# Mutating a minibinder against a DUF2087 domain-containing protein

Target, a DUF2087 domain-containing protein from Nocardioidaceae: MEDREMLKRFFSPEGRLLQMPTRHLKRRAVLDHVAQRFEPGLTYAESEVDAVLKGIHDDHAALRRYLVDEGFLTREDNVYWRSGGTVEV

Starting minibinder, 64 residues: MRRSLSRRVRRQLRRMLESPPGTEANRAFYKQVLRKLRKAKREGKLQDPEDLEILDRFKEVVSQ

Backbone model:
């Protein structure tokens, strides 16, 4: 299944996450899509990350934790940056 | 057919190179970019000298 077709099942037209996939590969695809909101090479305060994620999911802290745990964002001293996910070249 | 990186992508990749690449997570991320830049070069989509310089910088960072 193409990632774009699969992602339509998990996101509303407005871009809110409707449900987190239970299967790891699908979950990583969802997280990769969310990670695209963060630009490689920039750093973000935790409040800036949370502001983005609040627009995507009610439990933004859980979503942030997933992004860090799965390697899409890296955190050091409450500073975050993109360290994974698809980069288009 | 595009033969160079877009202005946005070029800026993004330069920002990545200026970030400290000291963690293991960053290394894997840079390897993804290097792989894609090499592919673009093989396909004739990376001919601008400025973009070839960016490719070389990613090679250096990954080899550290």
């Amino acid at each position: 299944m193409e990632d774009r077709e699969m992602l339509k099942r998990f996101f509303s037209p407005e871009g809110r996450l409707l449900q987190m996939p239970t299967r790891h590969l699908k979950r990583r695809a969802v997280l990769d899509h969310v990670a695209q909101r963060f630009e490689p090479g920039l750093t973000y305060a935790e409040s800036e990350v949370d502001a983005v994620l609040k627009g995507i999911h009610d439990d933004h802290a859980a979503l942030r934790r997933y992004l860090v745990d799965e390697g899409f964002l890296t955190r050091e001293d409450n500073v975050y940056w993109r360290s994974g996910g698809t980069v288009e070249v | 057919m595009r033969r160079s990186l877009s202005r946005r992508v070029r800026r993004q990749l330069r920002r990545m190179l200026e970030s400290p690449p000291g963690t293991e997570a960053n290394r894997a991320f840079y390897k993804q970019v290097l792989r894609k830049l090499r592919k673009a070069k093989r396909e004739g989509k990376l001919q601008d000298p400025e973009d070839l310089e960016i490719l070389d910088r990613f090679k250096e960072v990954v080899s550290q």

The site on the target comprised the E39–L42 loop, a region of mostly strand residues (G71–T74, E76, W81 and R82), and the C-terminal tail, S83–V89. The binder faced it mainly with helices 1 and 2. In each round, a script made one or two mutations in the baseline, the best binder so far. All structures and outcomes here were predicted by a model, and none was checked by experiment.

## Round 1: L37→R

L37, in the binder's helix 2, rested against V89, the target's last residue. With L37→R, the design was predicted to bind far more weakly, and the mutation was dropped. The binder could not be placed reliably, so its new contacts were unknown. A charged side chain was probably a poor substitute for leucine beside a nonpolar valine.

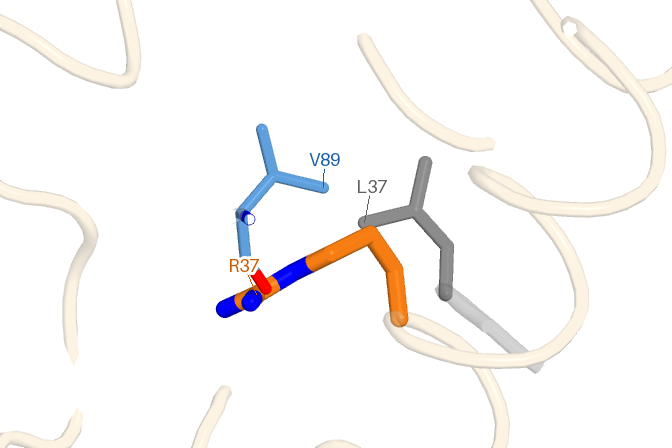
L37→R beside target V89, with the old side chain in gray, the new one in orange and the target in blue. These views use one predicted model apiece and draw its polar contacts as dashes; only those that persist from model to model count as bonds in the text.

## Round 2: K36→Y

In helix 2, K36 hydrogen-bonded to the backbone of target V87 and lay against target V89. K36→Y was expected to reduce affinity and was not kept. Tyrosine only grazed those valines, and binder Q32 also lost its bond to the V87 backbone. A rigid ring may have been unable to reach the tail's backbone as flexible lysine did.

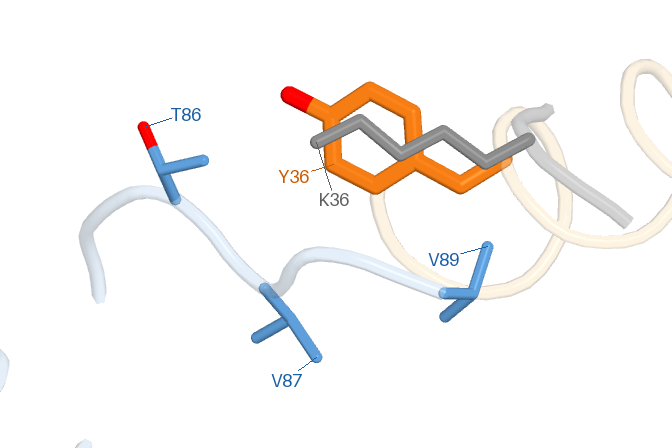
K36→Y with target T86, V87 and V89.

## Round 3: F29→A + L34→Y

Both mutations fell in helix 2, where F29 nestled among target P40, R82, S83, G84 and V87, and L34 had no consistent target contact. Computed binding went down sharply, leaving the baseline as it was. No trustworthy model of the complex emerged. Losing a ring that bridged the target's loop and tail was a plausible cause, although the two mutations were not separated.

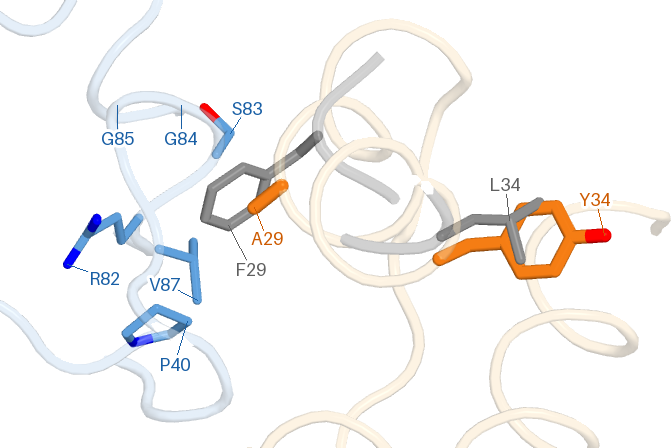
F29→A + L34→Y with target P40, R82, S83, G84, G85 and V87.

## Round 4: L5→I + R15→Y

The binder's loop residue L5 touched target V89, while R15 in helix 1 formed a salt bridge with target E39 and lay along G41 and L42. The pair was predicted to impair binding and was discarded. I5 made no lasting contact, and Y15 kept the packing but not the salt bridge. Lost charge pairing may have mattered, as may the lost contact at position 5.

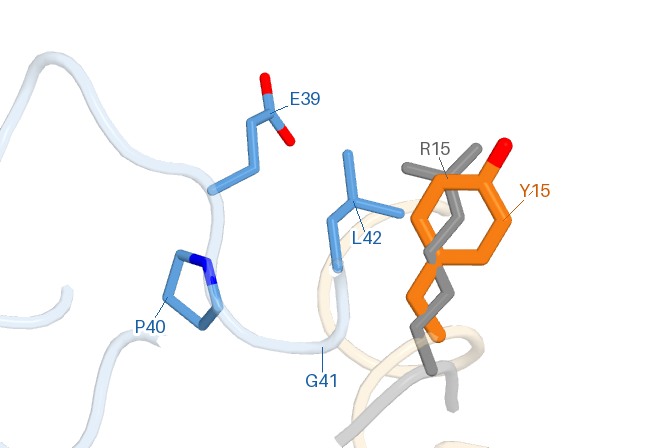
R15→Y with target E39, P40, G41 and L42.

## Round 5: R8→D + K36→F

R8 in helix 1 had no regular partner on the target, whereas binder K36 held target V87 and V89. Together these mutations were expected to hurt affinity badly, and neither was retained. The binder's position became too uncertain to read contacts from. Phenylalanine's side chain cannot donate a hydrogen bond, which fitted round 2, but the charge reversal at position 8 could also have contributed.

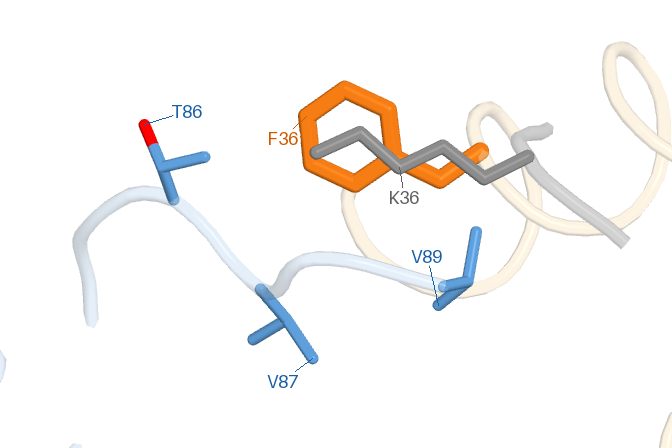
K36→F with target T86, V87 and V89.

## Round 6: V9→T + S19→N

V9 in helix 1 brushed target E88 and V89, and S19 in the following loop brushed target G41. Computed binding was essentially unchanged, so the baseline stayed. T9 remained a marginal contact, N19 hydrogen-bonded to the G41 backbone, and binder L5 stopped packing against target V89. The gain and loss may have cancelled, or both may have been minor.

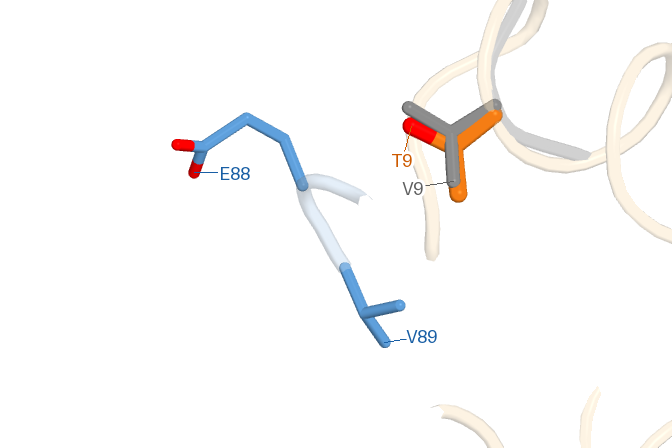
V9→T with target E88 and V89.

## Round 7: A25→Q

A25, early in helix 2, scarcely reached target T74 and S83. A25→Q was predicted to bind more tightly and became the baseline. Glutamine settled against target G71 and S83 and hydrogen-bonded to T74 and S83, although binder L5 lost its packing with target V89. The longer side chain probably helped by covering surface that alanine was too short to reach.

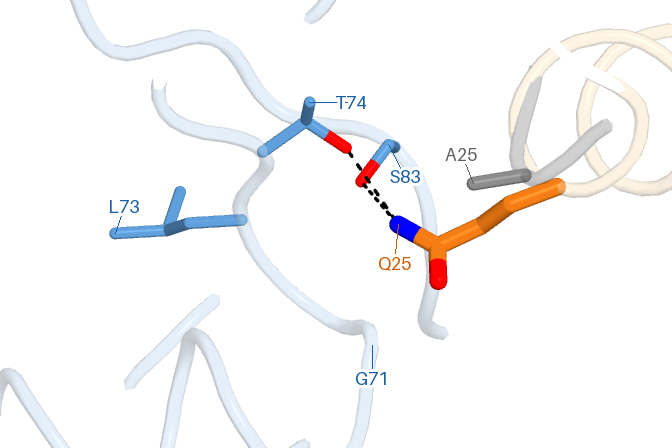
A25→Q with target G71, L73, T74 and S83.

## Round 8: N26→D + K45→R

N26 in helix 2 hydrogen-bonded to target W81, and K45, in a binder loop, had no stable contact. The combination was expected to enhance affinity, and both mutations were carried forward. D26 kept the bond to W81, while R45 just grazed target V89. A carboxylate may accept tryptophan's ring NH more strongly than an amide does, but this round alone could not divide the credit.

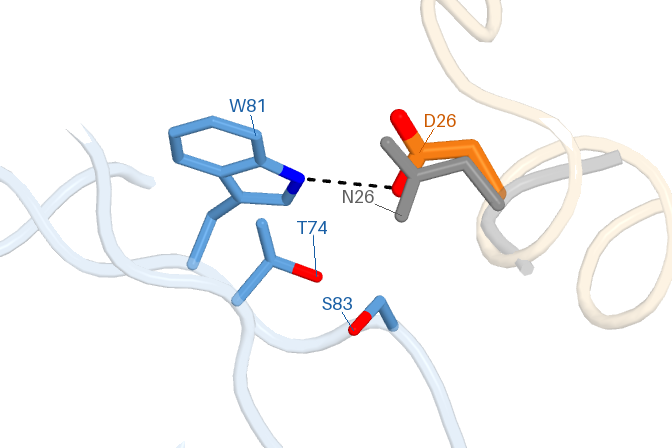
N26→D with target T74, W81 and S83.

## Round 9: D26→N

Binder D26, the hydrogen-bond partner of target W81, was returned to asparagine with binder R45 left in place. Computed binding went down, so aspartate stayed. N26 now only skimmed target T74, W81 and S83, and binder Q25 lost a bond it had acquired to the target's G71 backbone. This single mutation showed that aspartate itself contributed, perhaps by anchoring this end of helix 2 more firmly.

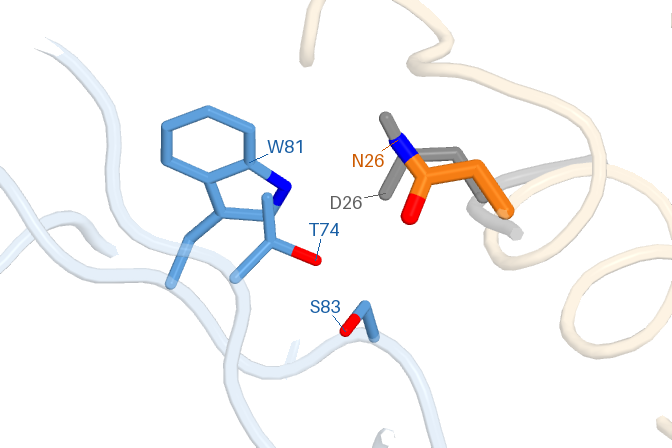
D26→N with target T74, W81 and S83.

## Round 10: E18→R + Q25→A

E18 in helix 1 made no persistent target contact, while binder Q25 hydrogen-bonded to target G71, T74 and S83. The variant was predicted to bind more weakly and was set aside. R18 found no partner, and A25 retained only a faint contact with S83. Given round 7, shortening residue 25 was the likelier cause, though an effect of the charge reversal was not excluded.

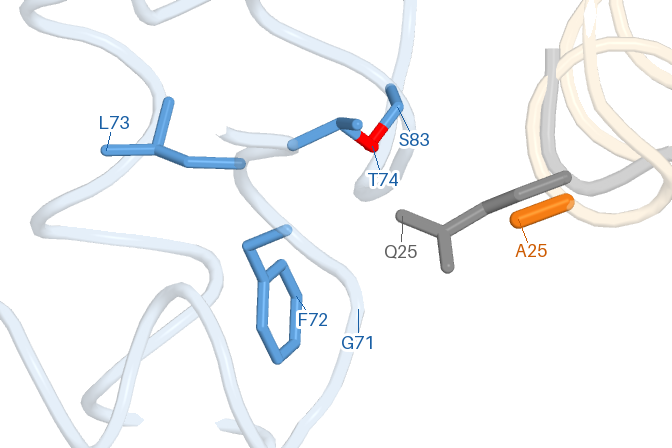
Q25→A with target G71, F72, L73, T74 and S83.

## Round 11: Q12→M + G22→K

Q12 in helix 1 leaned on target P40, and G22, in the loop between helices 1 and 2, had no settled contact. These mutations were predicted to improve binding, and both entered the baseline.

M12 spanned target P40 and V87, while K22 formed a salt bridge with target E76 and lay against W81. Elsewhere, binder R45 gained a hydrogen bond to the backbone of target V89, and binder K36 stopped packing against that valine. Wider nonpolar contact and the new charge pair were both plausible reasons, and neither was tested alone.

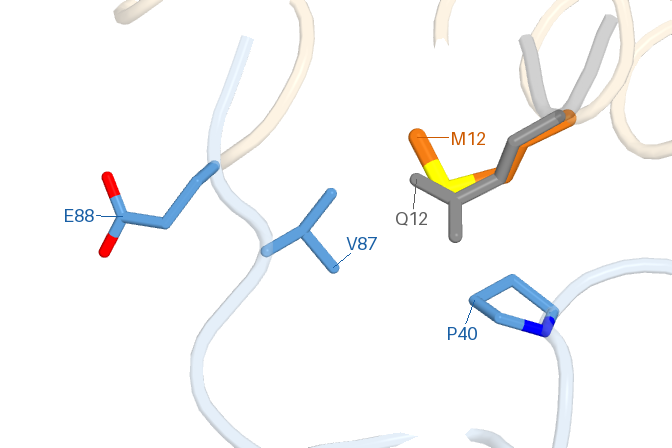
Q12→M with target P40, V87 and E88.

## Round 12: R15→W + D26→L

Two charged binder residues were replaced: R15, which paired with target E39 and touched G41 and L42, and D26, which bonded to target W81. The change was expected to reduce affinity greatly and was rejected.

W15 lay against target G41 and W81, and L26 against target S83, with both original polar links gone. Binder R8 took up the salt bridge to E39, but binder M16, S19 and K22 lost contacts with target P40, G41 and W81, respectively. This pattern suggested that the binder had shifted on losing two polar anchors at once.

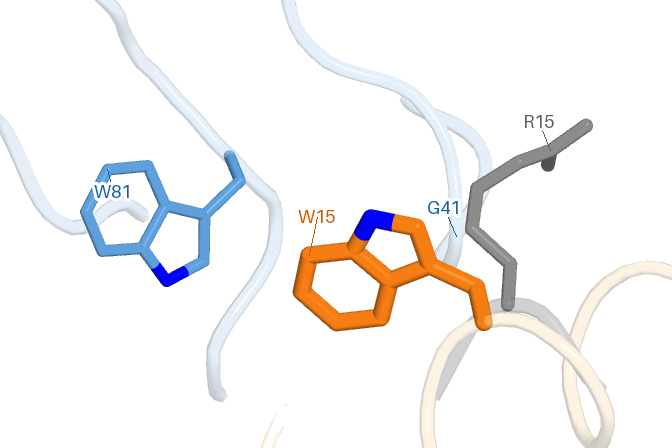
R15→W with target G41 and W81, the old binder superimposed on the new pose.

## Round 13: V9→I + V33→A

By this stage V9 in helix 1 sat against target V89, and V33 in helix 2 against target V87. Predicted affinity stayed about level, and the baseline was retained. I9 still touched V89, whereas A33 had no consistent contact. Binder Q32 gained packing with target T86 and V87, as did binder K36 with V87, possibly making up for the smaller side chain.

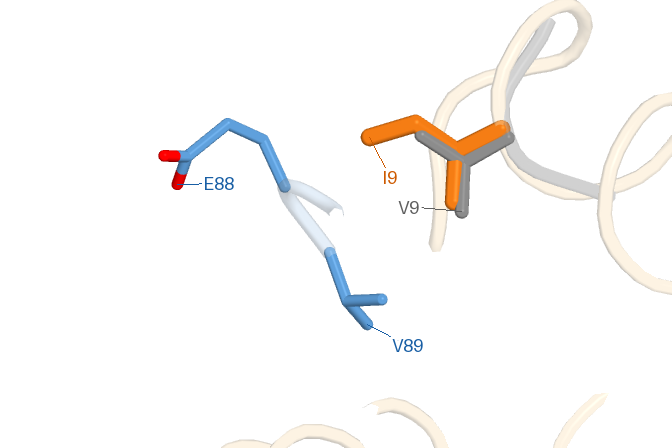
V9→I with target E88 and V89.

## Round 14: R15→K + M16→V

These helix 1 neighbours both faced the target's loop, R15 at E39, G41 and L42, and M16 at P40. Mutating them was expected to hurt binding, so neither change was kept. K15 and V16 preserved those contacts, salt bridge included. However, binder M12 lost its packing with target V87, and binder S19 and Q25 lost their bonds to the backbone of target G41 and G71. The shorter side chains may have altered how the binder was seated.

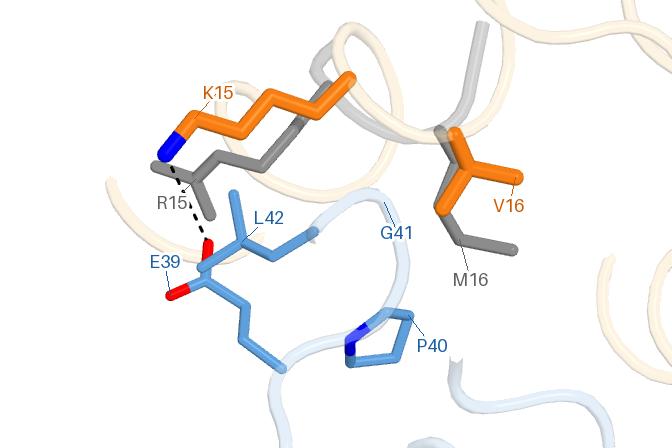
R15→K + M16→V with target E39, P40, G41 and L42.

## Round 15: Q25→R

Q25 in helix 2 lay against target G71 and S83 and hydrogen-bonded to both, as well as to T74. With arginine there, computed binding hardly moved, and glutamine remained in the baseline. R25 kept the packing but none of the hydrogen bonds. Taken with the alanine results, this suggested that filling the space mattered more than those particular bonds.

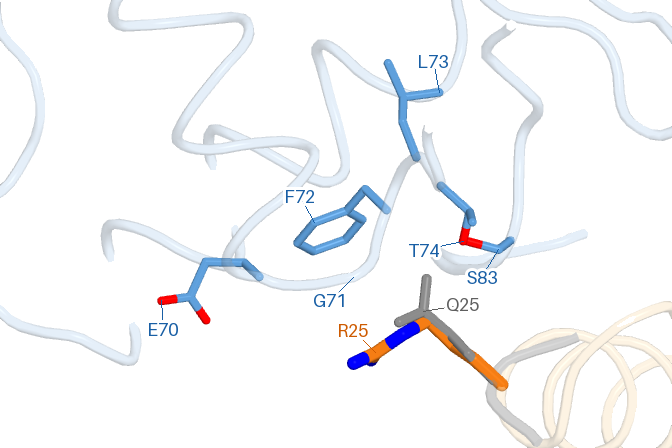
Q25→R with target E70, G71, F72, L73, T74 and S83.

## Round 16: L5→Q + M16→Y

The binder's loop residue L5 now only glanced off target V89, and M16 in helix 1 rested on target P40. The resulting design was predicted to bind much more weakly and was dropped. Q5 had no lasting contact, Y16 touched target P40 and G41, and binder M12 lost its packing with target V87. The bulky ring may have crowded the loop, but these modest contact changes did not explain so large a fall.

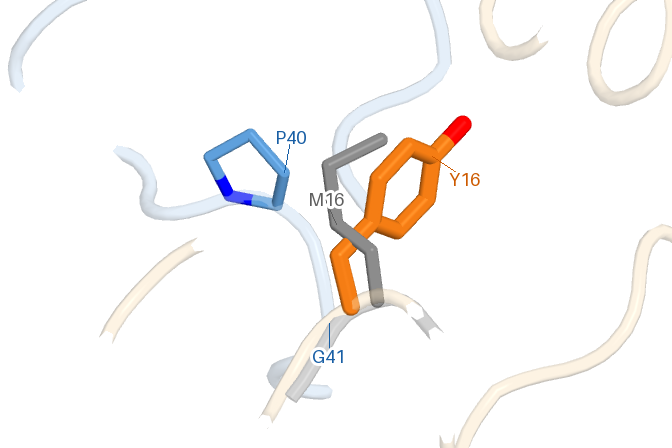
M16→Y with target P40 and G41.

## Round 17: M12→Y + F29→Q

M12 in helix 1 and F29 in helix 2 shared target P40 and V87, and F29 also covered target R82, S83 and G84. The two mutations were predicted to impair binding severely, and the baseline stood. No dependable binding arrangement was found. As in round 3, removing the phenylalanine may have emptied the centre of the interface, although tyrosine at position 12 could also have been too bulky.

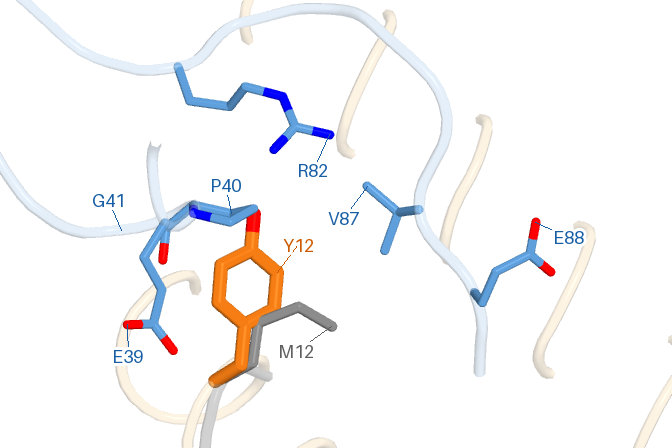
M12→Y with target E39, P40, G41, R82, V87 and E88, the variant superimposed on the earlier design's pose.

## The final design

The best design overall was the baseline set in round 11: MRRSLSRRVRRMLRRMLESPPKTEQDRAFYKQVLRKLRKAKREGRLQDPEDLEILDRFKEVVSQ

It carried Q12→M + G22→K + A25→Q + N26→D + K45→R. Its interface was modelled with confidence, and it was predicted to bind far more tightly than the starting minibinder.

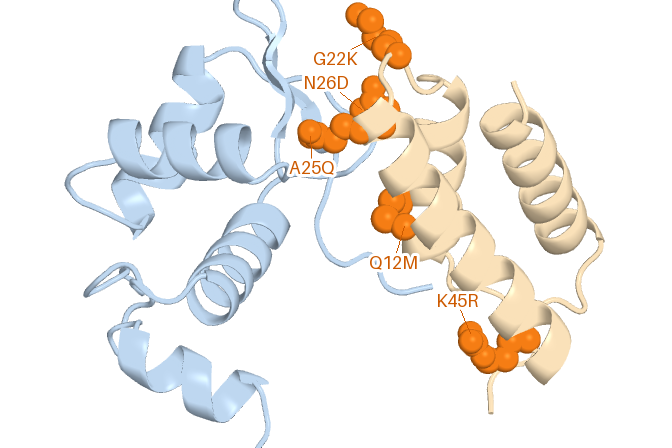
The whole final complex, with the target in pale blue, the binder in pale orange and side chains that differ from the start as orange spheres.

## What the target wanted from a binder

The predictions favored a nonpolar centre over target P40 and V87, supplied by binder F29, M12 and M16. Around it they favored matched polar partners: arginine at binder position 15 for target E39, aspartate at 26 for target W81, and a long side chain, glutamine or arginine, at 25 for target G71 and S83. Lysine at 22, reaching target E76, was favored jointly with methionine at 12.

Along the target's tail, binder Q32, K36 and R45 supplied hydrogen bonds to the backbone, while binder V9 and L37 gave target V89 nonpolar neighbours. Binder positions 9, 19 and 33 tolerated the substitutions tried.

The predictions argued against arginine at binder position 37, an aromatic ring at 36, alanine at 25 and asparagine at 26. On the less direct evidence of paired mutations, they also argued against removing F29, placing leucine at 26, or making residues 15 and 16 aromatic or shorter.